User: What is the target, and where does the binder sit on it?
Target: MTEDYLFVYGTLRKDNARHDLLHRYCEFIALGRLQGSLYQVSHYPGVILSDDSRQQVIGEVYRINNKELLLAQLDDYEECSASFCEPHEYVRSRHNITLADGGQLNAWVYLYNRPTTGLKLIPSGDYLNP
Starting antibody Fv: VH: EVQLVESGGGLVKPGGSLKLSCAASGFEVRLFQVSWVRQTPEKRLEWVAMIDPLKDETYYPDSVKGRFTISRDNAKNTLYLQMSSLRSEDTAMYYCARTKFFIGMAYWGQGTLVTVSA VL: DIQMTQSPASQSASLGESVTITCLASQTISDSLAWYQQKPGKSPQLLIYAASSLVDGVPSRFSGSGSGTKFSFKISSLQAEDFVSYYCQQDKTLPLTFGGGTKLEIK

Predicted starting complex, target first:
Amino acid sequence: MTEDYLFVYGTLRKDNARHDLLHRYCEFIALGRLQGSLYQVSHYPGVILSDDSRQQVIGEVYRINNKELLLAQLDDYEECSASFCEPHEYVRSRHNITLADGGQLNAWVYLYNRPTTGLKLIPSGDYLNP
Amino acid sequence: EVQLVESGGGLVKPGGSLKLSCAASGFEVRLFQVSWVRQTPEKRLEWVAMIDPLKDETYYPDSVKGRFTISRDNAKNTLYLQMSSLRSEDTAMYYCARTKFFIGMAYWGQGTLVTVSA
Amino acid sequence: DIQMTQSPASQSASLGESVTITCLASQTISDSLAWYQQKPGKSPQLLIYAASSLVDGVPSRFSGSGSGTKFSFKISSLQAEDFVSYYCQQDKTLPLTFGGGTKLEIK
Repeated sequence: MTEDYLFVYGTLRKDNARHDLLHRYCEFIALGRLQGSLYQVSHYPGVILSDDSRQQVIGEVYRINNKELLLAQLDDYEECSASFCEPHEYVRSRHNITLADGGQLNAWVYLYNRPTTGLKLIPSGDYLNP
Repeated sequence: EVQLVESGGGLVKPGGSLKLSCAASGFEVRLFQVSWVRQTPEKRLEWVAMIDPLKDETYYPDSVKGRFTISRDNAKNTLYLQMSSLRSEDTAMYYCARTKFFIGMAYWGQGTLVTVSA
Repeated sequence: DIQMTQSPASQSASLGESVTITCLASQTISDSLAWYQQKPGKSPQLLIYAASSLVDGVPSRFSGSGSGTKFSFKISSLQAEDFVSYYCQQDKTLPLTFGGGTKLEIK
């Protein structure tokens, strides 16, 4: 398989016309889970990976139809492109996602890249259902 | 830093033509949606063109369709608006604007003035 | 085409007061609405996207709400620099369309 996937867990899920833009660049596959901890960063969330299998982050998995265009937009949105000063608030990397049907795939994820000291944990792991 | 700089505005007679430029820096124009938006003397804002990097599709409202053409030169990182069959109602400040993904038009140039009068 | 009806066209207010500007869409646009501020002689600046999401660096006295066809923009505790023009814009469907604008004037 030469397909790429994207896992979104925060503001890309709910809040705006971004959902319609995802339809142009990608196709929804399923809900999924990432092993990690979800924090309220500001009016937006961030995820850190976790070794604790009980910590799960709920998100949406998409198949990417045009990788270069989509990831350029998202890197700019998440402020992790070359046009932004380092260290970036988010970094993009690929991680294993467990789909709602139990299947697994590797997807691109924007992980929070700053200290979580003082940030509020979202215990549900689900930004849309805190 | 993302910057957009328009140029090429001026005085033109009805029926005439003019080509505007939008020089971009801080991003590659081939990867982003960019629009032209005009502001009339009555301060009304009107979207007049967009180029979408997905298949390089172009879009126009009926008011300018067939008369205006948006294009880009990726090597120069520049967008253009070719205007023809100009009318007095095309008099406006013309802005180049780019979306930030999932955000409205987050980046605007300072505009270039086009005046269409006899 | 989606028509955006913005009201009021002009509004007078005093420093420290609050004002609310309304936009009505001729059909549902979900939350696909942006609010812009325009100072005299300058290009528009995006303040709010997705009806209620504040752009980074925009003061918290600005807020937006609504979905579907009715949207509100509020400025709390007006500052001197807020007495400029404001526009809404839908980005649900092409052609992209703007409200007619609201000029906010100091009393």

Model: The target is YtfP, a gamma-glutamylcyclotransferase family protein from Gammaproteobacteria. The site is mostly helical, mixing hydrophobic residues such as L21 and L69 with charged ones such as R24, E68 and D76. Numbering is sequential along each chain. Every structure and outcome here is computed, with nothing measured in a lab.

User: How do heavy-chain F32Y, P53V and Y107F alter the interaction?

Model: The predicted interaction is greatly diminished. Originally, F32 rests against target A72, Q73 and D76, P53 meets target L69, and Y107 grazes target D76. The variant cannot be placed reliably, so the cause is unclear. The starting design remains the current lead.

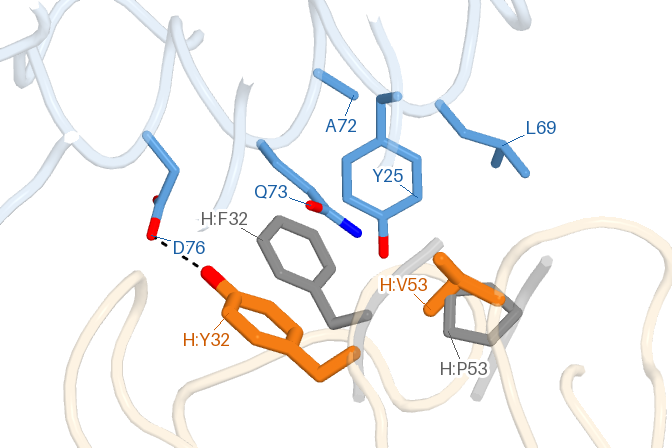
Heavy-chain F32Y and P53V near target L69, A72, Q73 and D76, with old side chains gray, new ones orange and target residues blue. These views use one predicted model apiece and draw its polar contacts as dashes; the text follows the consensus of the predictions, so the two can differ.

User: Would heavy-chain Q33D bind weaker than the current lead, or stronger?

Model: Probably neither; the predictions are roughly equal. Glutamine only brushes target R24, while aspartate forms a salt bridge with it, to no evident benefit. Q33 stays.

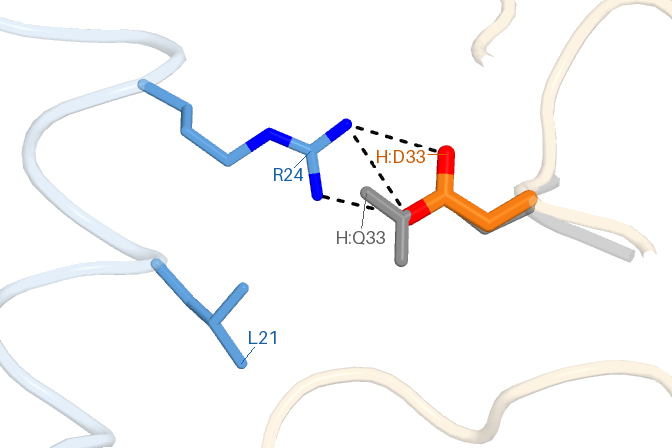
Heavy-chain Q33D beside target L21 and R24.

User: How do heavy-chain F32V and F101P with light-chain L54F look for binding?

Model: Poor; predicted binding deteriorates sharply, with no dependable pose. The heavy chain loses rings that cover target A72, Q73, L74, D76 and Y77, whereas light-chain L54 only skims target H43. Lost aromatic packing is a plausible cause, though no change is isolated.

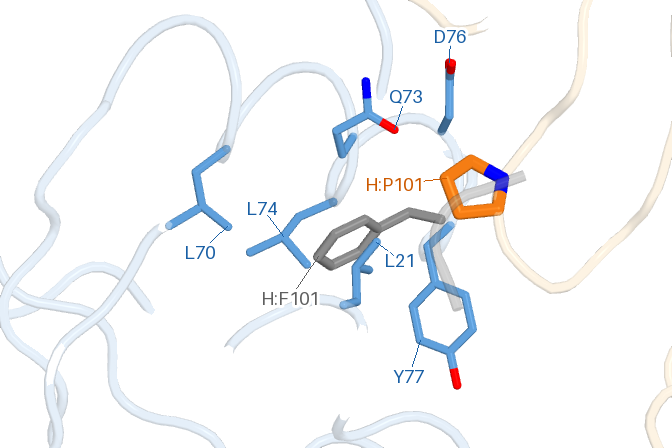
Heavy-chain F101P near target Q73, L74 and Y77.

User: Which direction does affinity move with heavy-chain F101Y?

Model: Nowhere; predicted affinity stays about level. Tyrosine keeps target Q73 and Y77 and trades L74 for R18 and L21, while heavy-chain K100 loses its packing against target Y77. Gains and losses may cancel, and F101 stays.

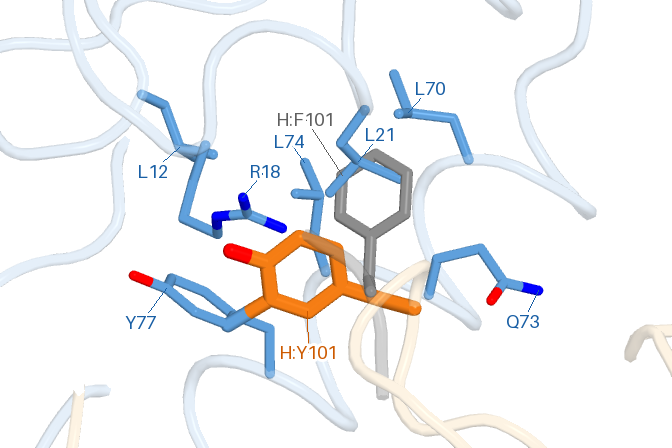
Heavy-chain F101Y among target R18, L21, Q73 and Y77.

User: What do heavy-chain L31R and light-chain D56N do to the interaction?

Model: It is predicted to weaken greatly, and no clear pose emerges. D56N removes a negative charge near target E79, but L31R puts a long, charged side chain where leucine fits against target E68, L69 and A72. That disruption may outweigh any relief from repulsion.

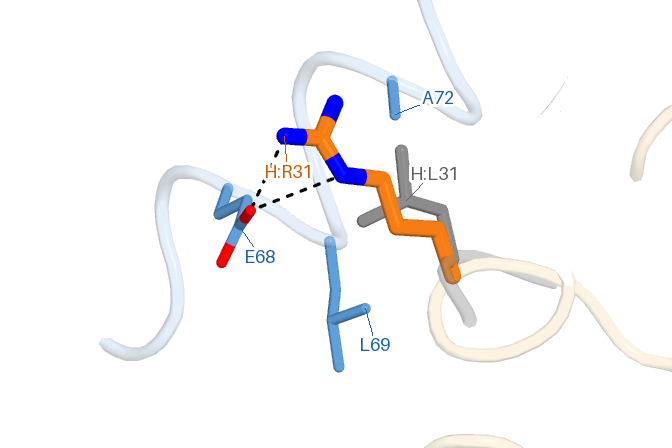
Heavy-chain L31R beside target E68, L69 and A72.

User: Would heavy-chain D52F with light-chain Y49N and D91N bind weaker or stronger?

Model: Much weaker, the prediction says, with an uncertain pose. Phenylalanine cannot keep D52's salt bridge to target R24, which may contribute. On the light chain, Y49 only grazes target Y77 beforehand, and D91 has no stable contact.

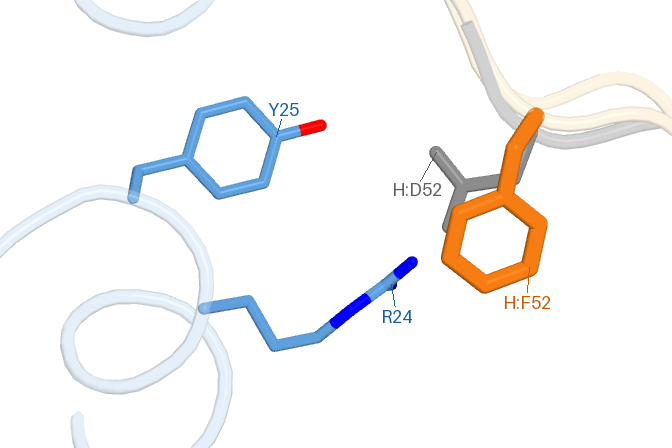
Heavy-chain D52F, laid onto the earlier design's pose, near target R24 and Y25.

User: How do heavy-chain L31I and L54I with light-chain D56Y look?

Model: Poor; predicted binding declines. I31 keeps the backbone hydrogen bond to target Q73 but loses target E68, and I54 exchanges target L69 for Y25. Y56 removes the repulsion near target E79 without finding a partner. Isoleucine branches closer to the backbone than leucine and may fit less well, but this trial cannot separate the changes.

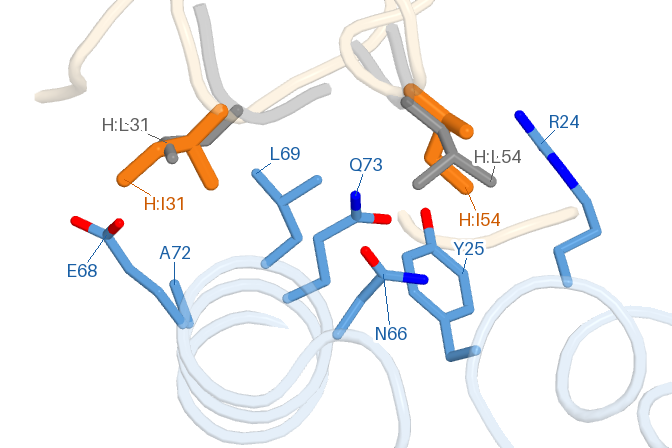
Heavy-chain L31I and L54I near target R24, Y25, E68, L69 and A72.

User: Which way does affinity move with heavy-chain L31R, F32Y and F102W?

Model: Steeply downward, as modelled. The original residues lie against target L21 and the helix bearing A72. All the replacements are larger, so crowding is possible, but there is no trustworthy pose to confirm it.

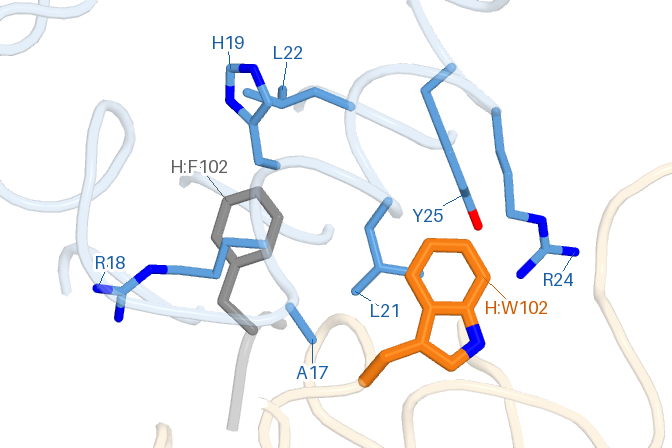
Heavy-chain F102W, laid onto the earlier design's pose, near target R18, L21, R24 and Y25.

User: How do heavy-chain L31T and F101L with light-chain K92R alter the interaction?

Model: It is expected to be much diminished, and the binder finds no settled position. Beforehand, L31 and F101 cover the target helix from E68 to Y77, and K92 pairs with target D20. Arginine preserves that positive charge, so the smaller heavy-chain side chains seem the likelier cause.

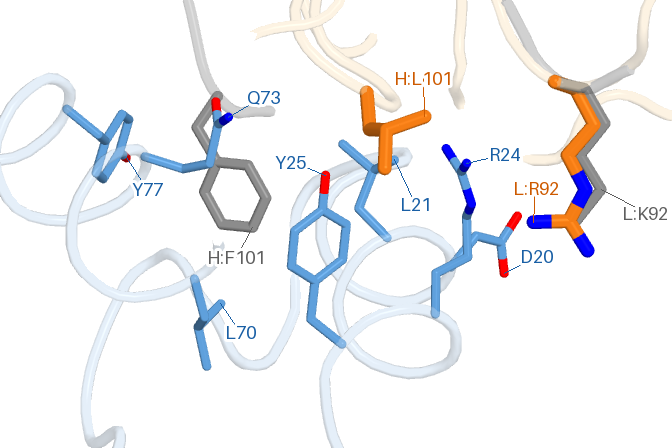
Heavy-chain F101L and light-chain K92R, laid onto the earlier design's pose, near target D20, L21, Q73 and Y77.

User: Would heavy-chain I103M with light-chain Y49Q and D91R bind weaker or stronger?

Model: Probably neither; computed binding is similar. Both I103 and Y49 skim target Y77 beforehand. Now M103 leans on target R18 and L21, Q49 brushes R18, and position 91 still lacks a partner. Light-chain S53 gains a hydrogen bond to target R18, perhaps offset by light-chain D31 approaching the like-charged target D15. The starting design still leads.

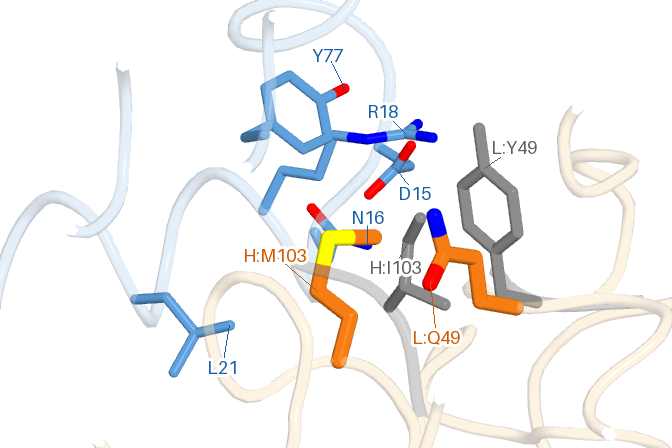
Heavy-chain I103M and light-chain Y49Q near target R18, L21 and Y77.

User: How do heavy-chain G26T and F102D look for binding?

Model: Promising: predicted binding improves, and both enter the current lead. Where glycine hardly reaches target S83, threonine adds packing and hydrogen bonds. D102 gives up phenylalanine's contact with target L21 for a salt bridge to R24 and a hydrogen bond to Y25, while heavy-chain I103 takes over the L21 contact. Either change, or both, could supply the gain.

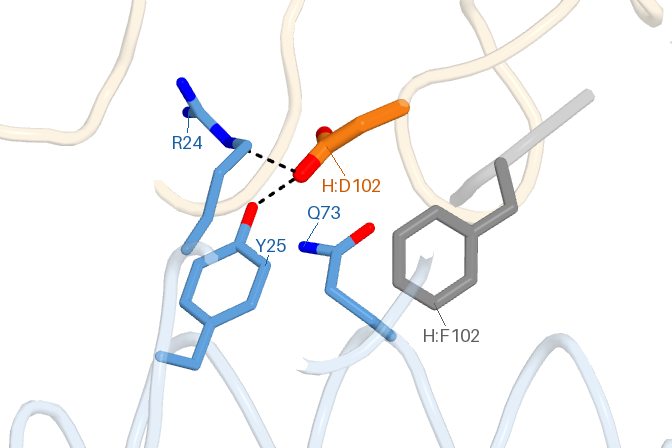
Heavy-chain F102D near target R24, Y25 and Q73, with the old binder laid onto the new pose.

User: Which direction does affinity move with light-chain Y49L?

Model: Upward, by prediction, so L49 joins the current lead. This framework position only grazes target R18 with either side chain. The benefit may be indirect, since heavy-chain K100 gains a salt bridge to target D76.

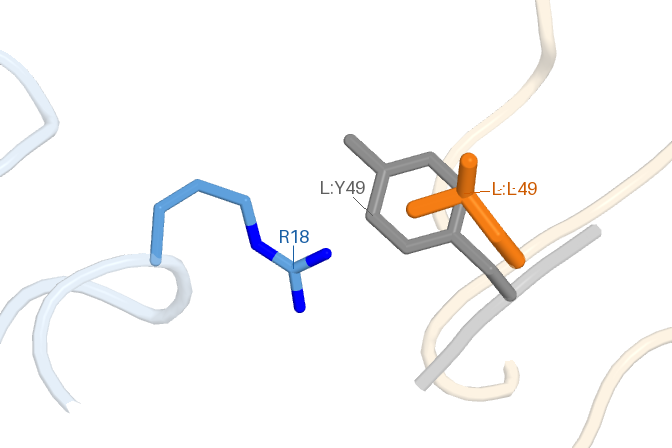
Light-chain Y49L beside target R18.

User: How does heavy-chain Q33E alter the interaction?

Model: The modelled interaction is diminished. Glutamate turns a glancing contact with target R24 into a salt bridge, and heavy-chain I103 reaches target R18. However, heavy-chain K100 loses both its salt bridge and its hydrogen bond to target D76, which may cost more than is gained.

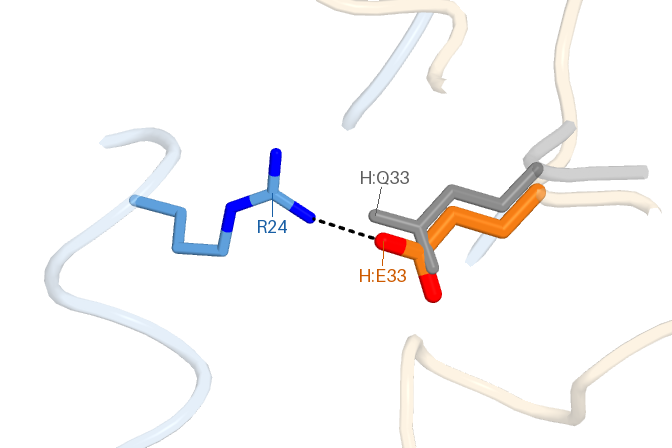
Heavy-chain Q33E beside target R24.

User: Would heavy-chain D102I bind weaker than the current lead, or stronger?

Model: Weaker, the prediction suggests. Isoleucine rests on target L21 but cannot keep aspartate's polar bonds to R24 and Y25. Heavy-chain K100 again lets go of target D76, and heavy-chain F101 leaves target Y25. Here the hydrophobic contact apparently does not repay those losses.

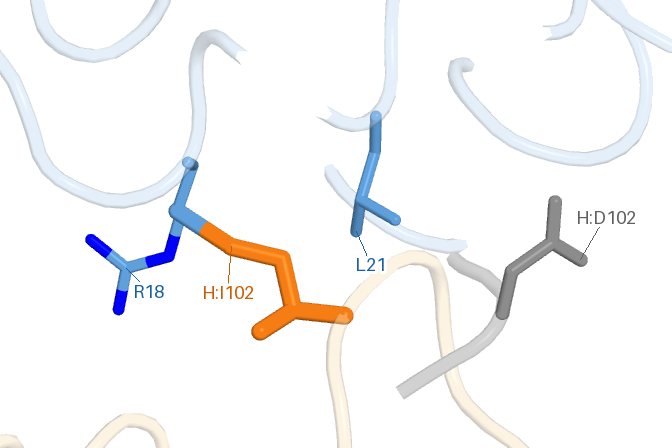
Heavy-chain D102I near target R18 and L21, with the old binder laid onto the new pose.

User: How does light-chain S32F look?

Model: Unremarkable, with predicted binding essentially unchanged. Neither serine nor phenylalanine makes lasting contact with the target, so the ring presumably has nothing to cover. S32 stays.

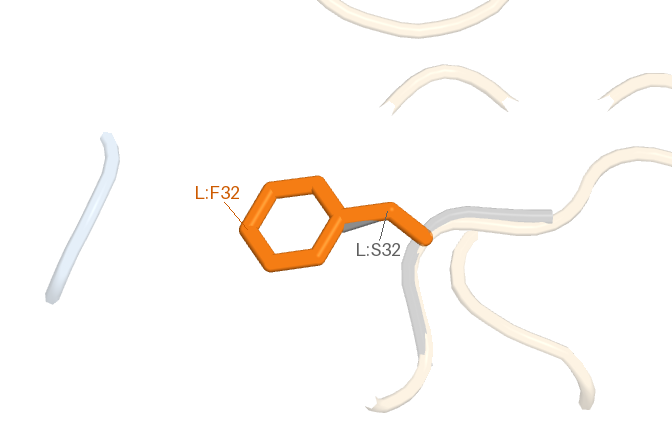
Light-chain S32F, with no target residue close enough to be drawn.

User: Which way does affinity move with heavy-chain Q33E and D102I plus light-chain L49Y?

Model: Upward in the prediction, making this the current lead. E33 forms a salt bridge to target R24, replacing the one D102 gives up. I102 nestles against target L12, R18, L21 and Y77, with a backbone hydrogen bond to R18. The restored Y49 lacks leucine's faint contact with target R18, but light-chain D91 now pairs with that arginine. Heavy-chain I103 shifts from target L21 to Y77, and heavy-chain L54 leaves target L69.

Each heavy-chain change is unfavorable alone, so context matters. Plausibly E33 satisfies target R24 and frees position 102 for hydrophobic packing, although Y49's part is not isolated.

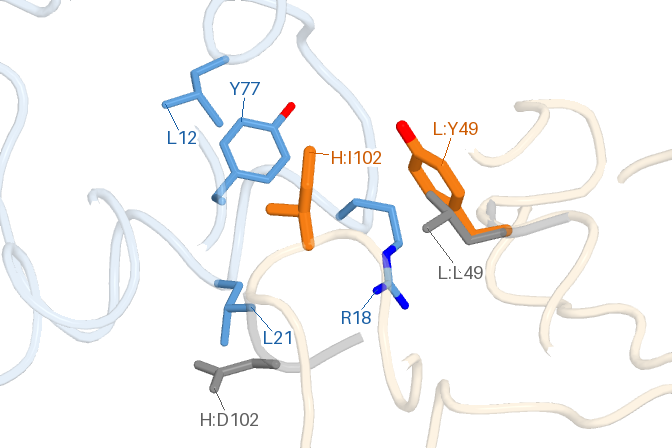
Heavy-chain D102I and light-chain L49Y near target L12, R18, L21 and Y77, with the old binder laid onto the new pose.

User: What does heavy-chain L31A do to the interaction?

Model: It is predicted to diminish. Alanine retains the backbone hydrogen bond to target Q73 but loses leucine's packing against E68, L69 and A72, suggesting that the side chain itself matters. L31 stays.

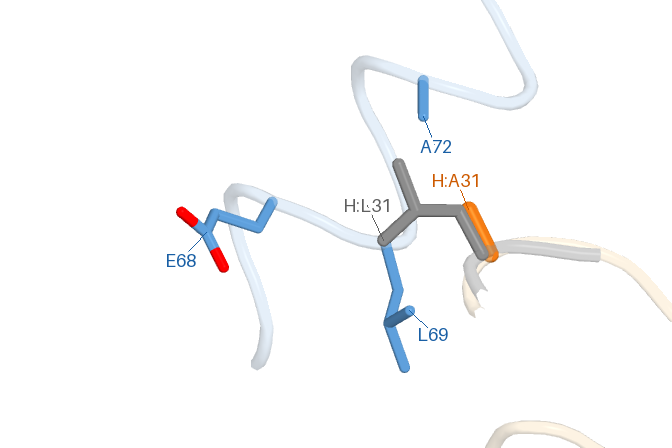
Heavy-chain L31A beside target E68, L69 and A72.

User: Which design is best overall, and what does this target want from a binder?

Model: The best carries heavy-chain G26T, Q33E and F102I with the original light chain, and is predicted to bind far better than the start.
Final design: VH: EVQLVESGGGLVKPGGSLKLSCAASTFEVRLFEVSWVRQTPEKRLEWVAMIDPLKDETYYPDSVKGRFTISRDNAKNTLYLQMSSLRSEDTAMYYCARTKFIIGMAYWGQGTLVTVSA VL: DIQMTQSPASQSASLGESVTITCLASQTISDSLAWYQQKPGKSPQLLIYAASSLVDGVPSRFSGSGSGTKFSFKISSLQAEDFVSYYCQQDKTLPLTFGGGTKLEIK

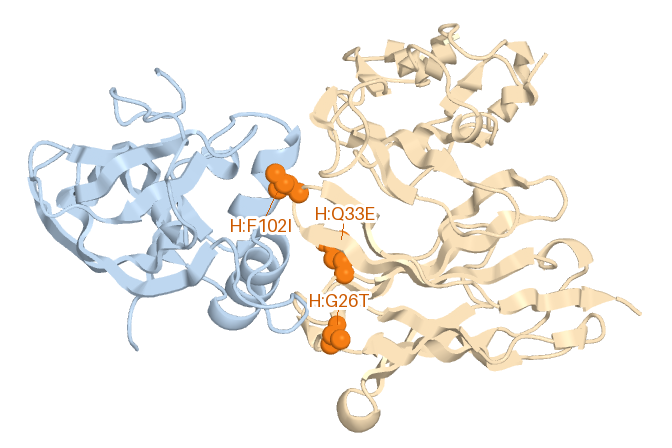
The whole final complex, with the target pale blue, the binder pale orange and side chains that differ from the start as orange spheres.

The predictions favor a hydrophobic center supplied by the heavy chain: leucine at 31 and phenylalanine at 32 along the target helix from E68 to D76, an aromatic ring at 101 among target L21, L70, L74 and Y77, and isoleucine at 102 when accompanied by heavy-chain E33 and light-chain Y49.

Around it, they favor complementary polar groups. Heavy-chain E33 and D52 meet target R24, heavy-chain R30 meets target E68, and heavy-chain R98 and K100 meet target D76, with K100 also reaching E79. Light-chain D91 pairs with target R18, and heavy-chain T26 hydrogen-bonds to target S83.

They argue against shrinking heavy-chain L31, against changes that pull heavy-chain K100 off target D76 and, less certainly, against removing the rings at heavy-chain 32 and 101. A new salt bridge is not enough by itself, so each change is best judged alongside what its neighbors gain or lose.